# Recognizing a Helix and an Aromatic Tail: A Minibinder for Ribosomal Protein uS7

The target is small ribosomal subunit protein uS7 from the aphid symbiont *Buchnera aphidicola*, a protein that helps organize RNA in the small subunit of the bacterial ribosome.

Target sequence: MPRRRGIGHRKILSDPKFSSEMVAKLINIIMVDGKKSIAEEIVYQALTMLAKKIGKPELEVLELALENVRPTVEVKSRRVGGSTYQVPIEVRPVRRHALAMRWIVHSARKRIDKSMIIRLSNELSDAIENKGSAVKKREDVHRMAEANKAFAHYRW

The site lies near the end of this chain. One helix supplies K136, D140, R143, M144, E146, A147, N148, A150 and F151, and the loop after it supplies Y154, R155 and W156. The surface is therefore mixed: charged groups at one end, small and greasy side chains in the middle, and aromatic rings at the other end.

The binder is an 89-residue helical minibinder. Its helix 1 supplies most of the starting contacts, with helices 2 and 4 on either side.

Starting binder sequence: GEESPEERVERLAVKVAMAAYLAEQQGYKTEAEERAQAKKGAKLVDSEGDDPDEVIELVLKAMRANKKKGGSFSPKEMVEEAKRIIREQ

Here is the predicted structure of the unmutated complex.
Amino acid sequence: MPRRRGIGHRKILSDPKFSSEMVAKLINIIMVDGKKSIAEEIVYQALTMLAKKIGKPELEVLELALENVRPTVEVKSRRVGGSTYQVPIEVRPVRRHALAMRWIVHSARKRIDKSMIIRLSNELSDAIENKGSAVKKREDVHRMAEANKAFAHYRW
Amino acid sequence: GEESPEERVERLAVKVAMAAYLAEQQGYKTEAEERAQAKKGAKLVDSEGDDPDEVIELVLKAMRANKKKGGSFSPKEMVEEAKRIIREQ
């Protein structure tokens, strides 16, 4: 089963088509039951479709979409005196990327379009326009963080 | 420790007020949309041990009280209104 282990020749740190860790991470989030080649096809075709629509390279359109979905704050549950509180915290950069991709994929899966290729392309397209369910999720997370800040004085 | 009745009112009022605050940010025009936003807000502040249907109805009452006063409640005003609503039950 293993093809070539090219460790002595070069490192393979990313996806083979775009040489991008970001695309590789998205493929891994899409992958179901270890079916990596299917996940690769979905991601590559969705990005190509989106790139043609927007008129920009695949990696650029992905970054444009993810920029609008990345959260900067979220709430973290803390336990104090037997009670649980939600506390707003700044999201670390690595986690921002992970959350954005998760929300894009989760939102795409819920769309009614015929194929996952189309669902993912359409969700990313909506995100570029600052709309769609993934952007809505980021907005909800930010609103929850702001609400917890606004009500911080009323700890019980 | 066990939660006293007054501690429950204080805690629940903050959750109801927060849920109402979140629901108001979304906006709504119809009674059905109002209930949907109240339900969504209540879900976002979800708290172990509280009856979900009770929380939704309290949130609706708080939202309606805010609307009657012109939609201008501060967080403090929303908490105080939620306390009044809970105590009147």

Structures and outcomes alike are computed, not measured: the effect of each replacement is inferred from the score a structure prediction model gives the interface. Each variant is compared with the running best, which changes only when a variant surpasses it.

## K15Q

K15 is on helix 1 of the binder and has no lasting contact with the target. The replacement, glutamine, is polar but uncharged.

The variant is predicted to bind worse than the starting design, so K15 stays. The model does not place Q15 reliably, so no new contact can be read from it. Loss of the positive charge is a possible cause, but the contacts alone do not explain the result.

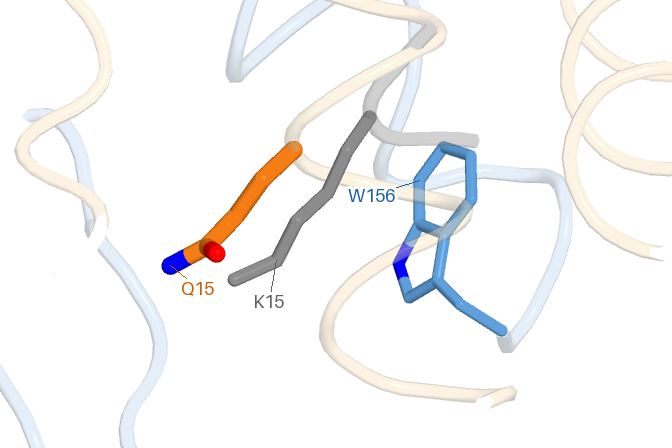
K15Q on the binder, with the old side chain in gray, the new one in orange and target residue W156 in blue. Only one of the repeated predictions is pictured each time, with dashes for its possible hydrogen bonds; the text goes by what most predictions agree on, which may be fewer bonds.

## L22I + K40N

Two replacements come together here. L22, on helix 1, lies against R143, M144 and A147 of the target. K40, on helix 2, sits near the target's K136, which carries the same positive charge.

By the score, this variant is superior to the running best, and both replacements are carried forward. I22 keeps all three of the leucine's contacts. N40 hydrogen-bonds to both K136 and D140. Exchanging a like-charge approach for neutral hydrogen bonding is a plausible reason for the gain, though the pair is never separated and L22I may contribute.

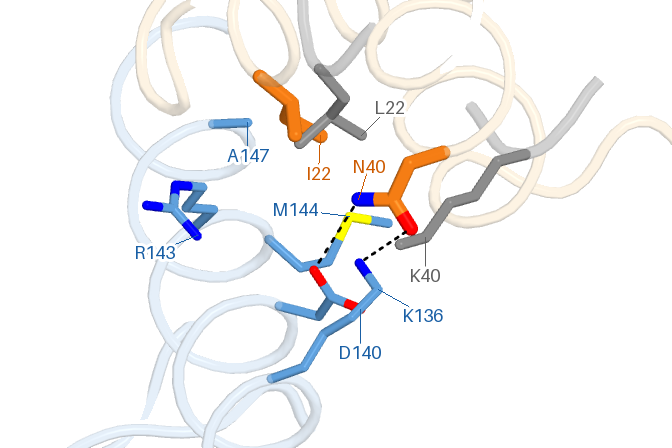
L22I + K40N, shown with target residues K136, D140, R143, M144 and A147.

## Q26G

Q26 is on helix 1, where it hydrogen-bonds to the target's R143 and rests against it. Glycine has no side chain with which to do either.

The modelled interaction gets stronger, and G26 joins the running best. This is surprising, because G26 only grazes R143 and glycine generally makes helices more flexible. The listed contacts do not account for the improvement. They do show that a visible hydrogen bond is not always worth keeping.

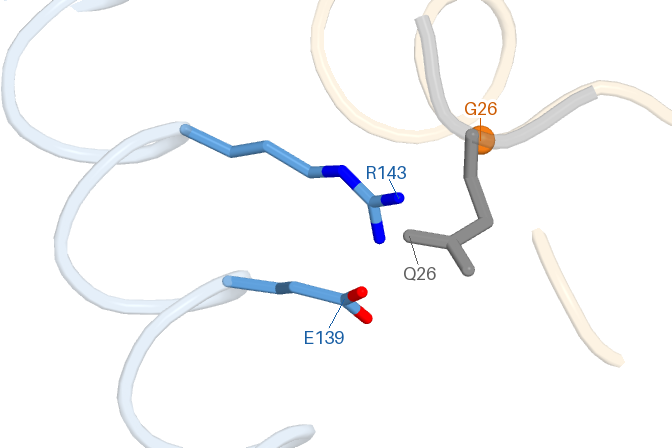
Q26G, shown with target residues E139 and R143.

## E34M + D46A + M78F

None of these three binder residues touches the target. E34 is on helix 2, D46 is in a loop and M78 is on helix 4. The replacements remove two negative charges and put an aromatic ring in place of a flexible side chain.

The variant is expected to enhance affinity, and all three replacements are kept. None of the new residues reaches the target either. Elsewhere, Q25 of the binder now lies against R143, while Y21 loses its contact with E146. Any benefit is presumably indirect, perhaps through the binder's own packing, and it cannot be assigned to one replacement.

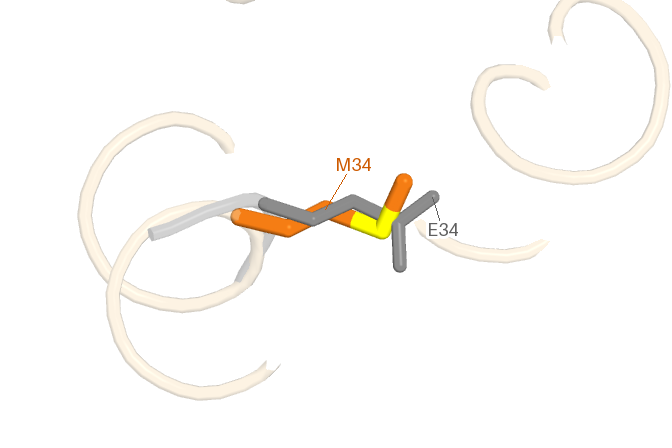
E34M from the E34M + D46A + M78F variant, with no target residue close enough to be drawn.

## M18A

M18 is near the middle of the helix 1 contact surface. Its long, flexible, apolar side chain touches A147, N148, F151 and W156 of the target. Alanine keeps the apolar character but is much shorter.

This replacement is predicted to impair binding, and M18 remains. A18 still meets F151 and W156 but no longer reaches A147 or N148. The likely reason is size: alanine covers less of the target's surface.

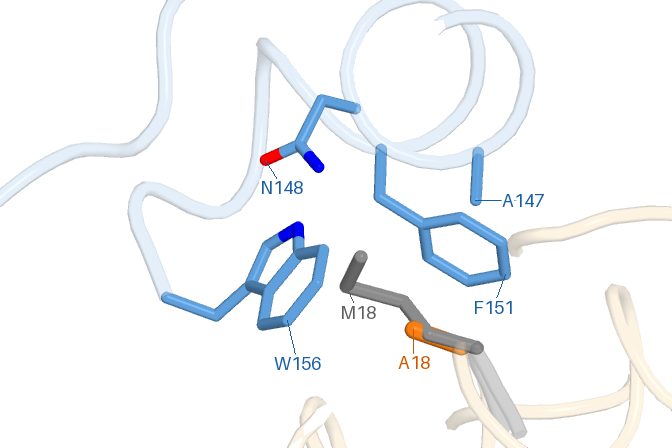
M18A, shown with target residues A147, N148, F151 and W156.

## V79I

V79, on helix 4, rests against the aromatic residues F151 and Y154. Isoleucine is also branched and apolar, and slightly larger.

The score barely distinguishes this variant from the running best, so V79 is retained. I79 touches the same two target residues. Around it, M18 gains a contact with R155 and V14 loses one with Y154. The close similarity of the two side chains fits the near-equal result.

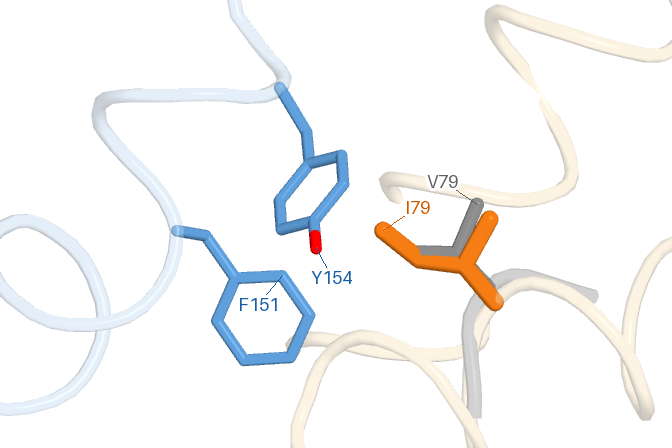
V79I, shown with target residues F151 and Y154.

## N40Y + P75A

N40 hydrogen-bonds to the target's K136 and D140. P75, at the helix 4 side of the interface, lies against A150 and F151. The replacements put a large aromatic residue at position 40 and a small one at position 75.

The variant is inferior by the score, and neither replacement is adopted. Y40 keeps a hydrogen bond to D140 and adds packing against D140 and R143, but its link to K136 is gone. A75 keeps F151 and loses A150. Both positions give up a contact, so the weaker prediction cannot be pinned on either one.

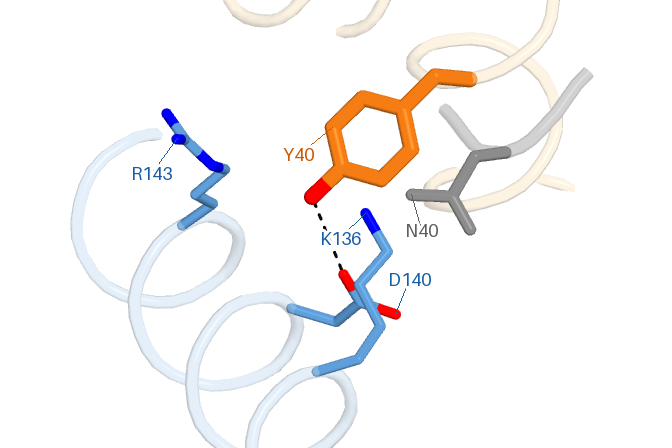
N40Y from the N40Y + P75A variant, shown with target residues K136, D140 and R143.

## N40S + P75H

The same two positions change again. Serine is a shorter polar residue than the asparagine that bridges K136 and D140. Histidine brings a polar ring to the place where P75 meets A150 and F151.

The modelled interaction becomes far weaker, and the running best is unchanged. The predicted placement of both new residues is too uncertain to interpret contact by contact. Serine's shorter reach and histidine's polarity beside apolar groups are both possible causes, and the variant does not separate them.

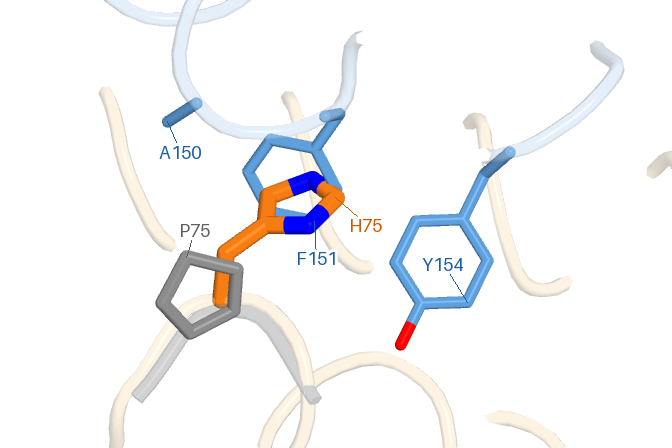
P75H from the N40S + P75H variant, laid onto the earlier design's pose, with target residues A150, F151 and Y154.

## E10M + R11W + L44F

E10 and R11 are on helix 1 and have no lasting contact with the target in the running best. L44, on helix 2, lies against D140 and M144. All three replacements are large and apolar or aromatic.

This variant is predicted to bind much worse, so E10, R11 and L44 all stay. Yet it makes new contacts: M10 meets Y154, and W11 packs against S83 and Y85, in another part of the target, with a hydrogen bond to S83. F44 keeps both of the leucine's partners. Meanwhile I22 loses R143 and N40 loses its hydrogen bond to D140. Added bulk may disturb contacts already in place, and more touching surface clearly does not guarantee a better score.

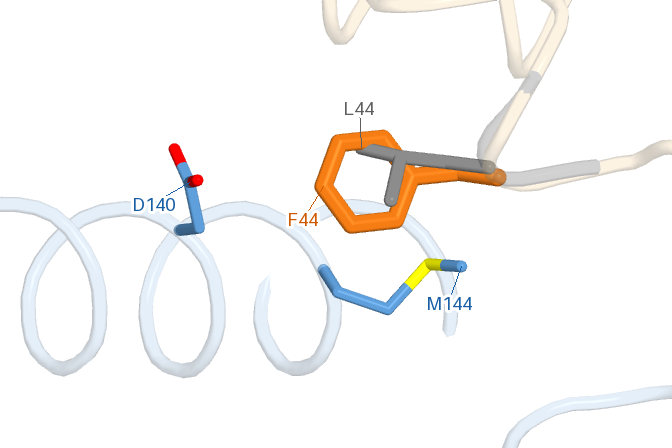
L44F from the E10M + R11W + L44F variant, with the old binder laid onto the new pose and target residues D140 and M144.

## Y21F + V45A + V79A

Y21, on helix 1, rests against A147, A150 and F151. V45, on helix 2, just brushes M144. V79, on helix 4, packs against F151 and Y154. Phenylalanine removes only the tyrosine's hydroxyl group, whereas the two alanines remove bulk.

The combination is expected to reduce affinity and is set aside. F21 keeps the tyrosine's contacts and adds E146. A45 has no stable contact, and A79 keeps Y154 but loses F151. Lost apolar volume at the alanine positions is the likeliest reading, although the three changes are not tested apart.

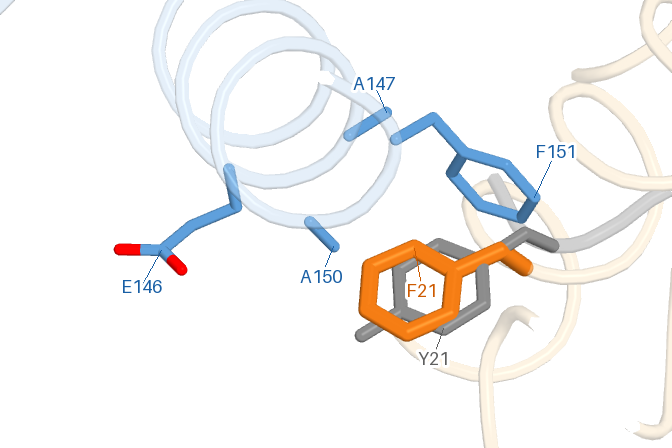
Y21F from the Y21F + V45A + V79A variant, shown with target residues E146, A147, A150 and F151.

## V14Q + Q25E + G26D

These replacements all fall on helix 1. V14 packs against Y154 and W156, Q25 lies against R143, and G26 only skims R143. Glutamine makes position 14 polar, and the other two replacements add negative charge near a positive target residue.

The modelled interaction is much weaker, and all three replacements are dropped. D26 does form a salt bridge with R143, and the side chain of Q14 hydrogen-bonds to the backbone of Y154 while still touching W156. E25, however, makes no steady contact, N40 loses D140 and V79 loses Y154. P75 and K76 both gain Y154. A polar group among aromatic rings may cost more than its hydrogen bond returns, but the blame remains shared.

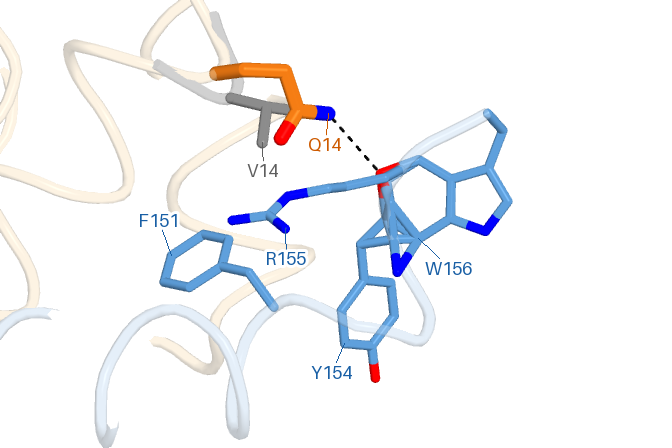
V14Q from the V14Q + Q25E + G26D variant, shown with target residues F151, Y154, R155 and W156.

## K15R + G26A + Q37A

K15 now grazes W156, G26 still only skims R143, and Q37, on helix 2, has no target contact. Arginine preserves the positive charge at position 15, while alanine gives positions 26 and 37 a small apolar side chain.

The variant is predicted to bind better, and all three replacements enter the running best. R15 packs against W156 and A26 against R143, although Q25 loses its contact with R143. Arginine's flat, positively charged end is well suited to an aromatic ring, which offers a reasonable explanation. The share due to each replacement is unknown.

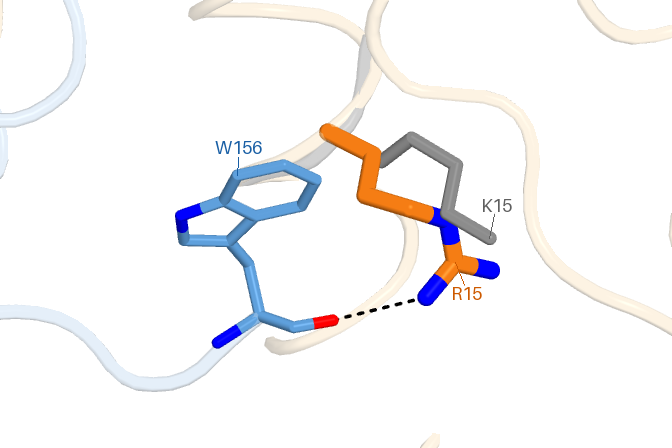
K15R from the K15R + G26A + Q37A variant, shown with target residue W156.

## A17D

A17 is a small helix 1 residue that sits against the ring of F151. Aspartate is somewhat larger and negatively charged.

The variant is predicted to bind far worse, and A17 stays. The model gives no dependable placement for D17. Because this is a single replacement, the drop belongs to it, and a charge set against an apolar aromatic ring is the probable cause.

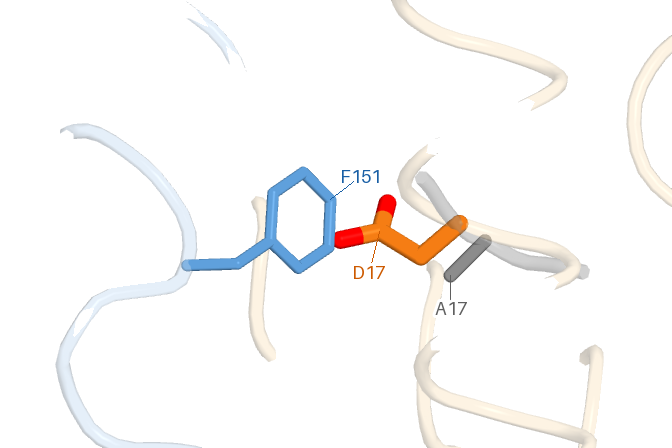
A17D, laid onto the earlier design's pose, with target residue F151.

## N40K + I85L

Lysine returns to position 40, where N40 hydrogen-bonds to K136 and D140. I85, on helix 4, has no lasting target contact and becomes leucine, a residue of similar size and character.

By the score the variant is greatly inferior, and both original residues remain. K40 forms a salt bridge with D140 but loses the bond to K136. A positive side chain is a poor partner for another lysine, which may explain part of the fall. L85 makes no contact, but its effect is not isolated.

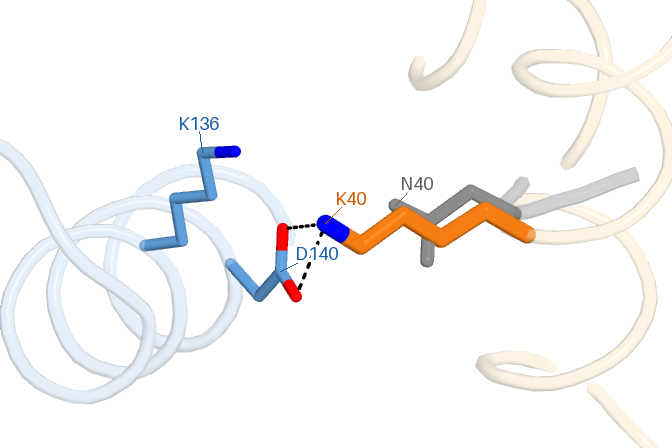
N40K from the N40K + I85L variant, shown with target residues K136 and D140.

## M18A + A26G + N40K

This variant shortens M18, which touches A147, N148, F151 and W156. It also removes the A26 side chain that rests on R143, and again replaces N40, the partner of K136 and D140, with lysine.

A large loss of binding is predicted, and nothing is carried forward. A18 keeps only F151 and W156, while G26 has no steady contact. K40 pairs with D140 but also comes near the like-charged R143, and L44 loses D140. Reduced apolar cover and unfavorable charge could both contribute.

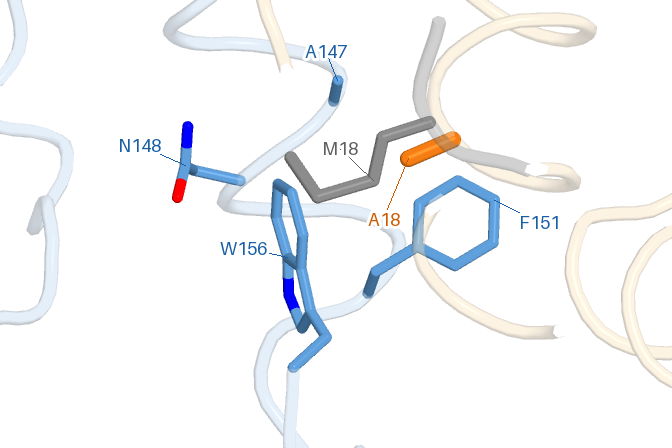
M18A from the M18A + A26G + N40K variant, shown with target residues A147, N148, F151 and W156.

## V14A + R15K + A26G

Three helix 1 contacts change together. V14 packs against Y154 and W156, R15 against W156, and A26 against R143. Each replacement is smaller or, for lysine, lacks arginine's flat end group.

The modelled interaction weakens greatly, so V14, R15 and A26 are kept. A14 scarcely meets Y154, K15 has no steady contact and G26 just brushes R143. M18 and V45 also lose W156. The shared pattern is poorer cover of the target's tryptophan, though no one replacement can be singled out.

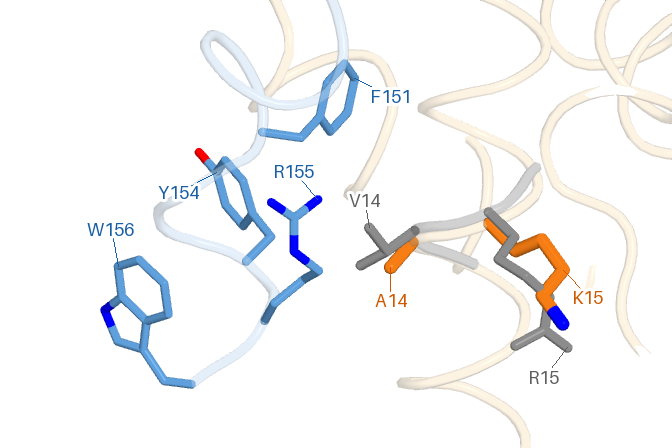
V14A and R15K from the V14A + R15K + A26G variant, shown with target residues F151, Y154, R155 and W156.

## A17E + M18A + V79I

A17 touches F151, M18 spans A147, N148, F151 and W156, and V79 meets F151 and Y154. The replacements bring a charge, a shorter side chain and a near-equivalent one, in that order.

The variant is expected to bind far more weakly and is rejected. None of the three new residues has a trustworthy predicted position. Glutamate's charge beside F151 is a plausible main cause, but the combination does not prove it.

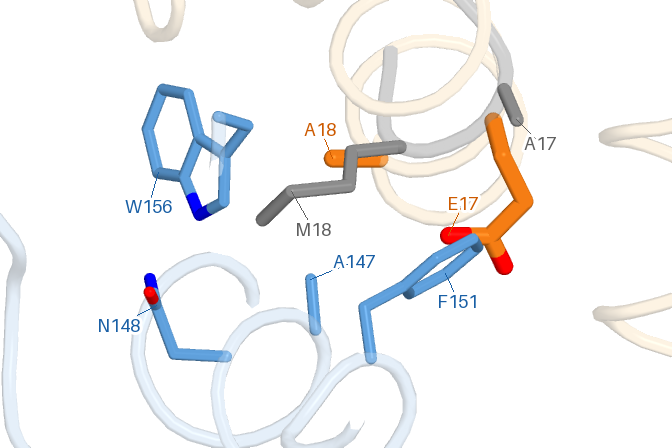
M18A and A17E from the A17E + M18A + V79I variant, laid onto the earlier design's pose, with target residues A147, N148, F151 and W156.

## R11L + P75M

R11 now packs against W156, and P75 lies against A150 and F151. Leucine removes the charge at position 11, while methionine gives position 75 a longer apolar side chain.

Binding is predicted to be worse, and both original residues stay. M75 keeps the proline's contacts and gains A147, but L11 has no steady contact. V14 exchanges Y154 and W156 for F151, R15 also loses W156, and K76 gains Y154. The weakened hold on W156 is a likely reason, with the effect of P75M unresolved.

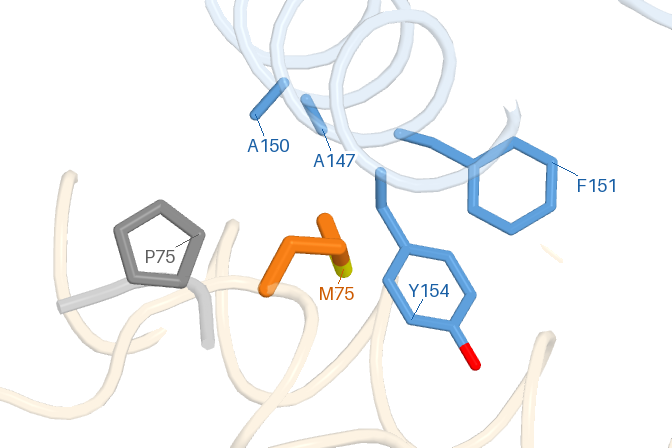
P75M from the R11L + P75M variant, shown with target residues A147, A150, F151 and Y154.

## The Best Design

The overall best is the running best established by K15R + G26A + Q37A. Relative to the start, it carries K15R, L22I, Q26A, E34M, Q37A, K40N, D46A and M78F, and it is predicted to bind far better.

Final binder sequence: GEESPEERVERLAVRVAMAAYIAEQAGYKTEAEMRAAAKNGAKLVASEGDDPDEVIELVLKAMRANKKKGGSFSPKEFVEEAKRIIREQ

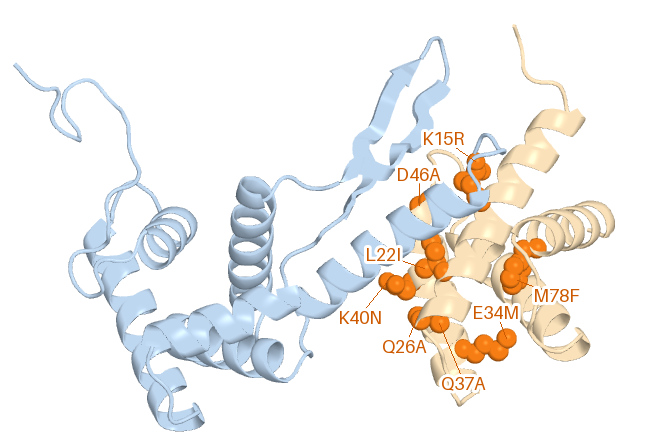
The whole final complex, with the target in pale blue, the binder in pale orange and the side chains that differ from the start as orange spheres.

## What This Target Wants from a Binder

The predictions favor a binder whose helix 1 lays a mostly apolar face along the target's helix. Position 17 should stay small and uncharged against F151: aspartate alone is sharply unfavorable there, and glutamate appears only in a poor combination. Position 18 needs a long apolar side chain, since alanine alone scores worse. Valine at 14 suits the aromatic end of the site, where glutamine and alanine both appear in much weaker combinations. Isoleucine serves well at 22.

At W156, arginines at 11 and 15 make useful modelled contacts. Glutamine at 15 is unfavorable by itself, while the cases for arginine over lysine there, and against leucine at 11, rest on grouped changes.

On helix 2, position 40 favors a neutral side chain that can hydrogen-bond to both K136 and D140. Asparagine does this, whereas every variant with tyrosine, serine or lysine there scores worse, always alongside other replacements. Leucine at 44 fits between D140 and M144.

On helix 4, position 79 accepts valine or isoleucine almost equally, and alanine looks less suitable. Proline is the safest tested choice at 75. At position 26, small residues outperform the original glutamine, although the contacts do not say why.

What to avoid is charge against F151, lost apolar cover in the center, and extra bulk that disturbs existing contacts. A new salt bridge or hydrogen bond is not enough if the rest of the interface pays for it.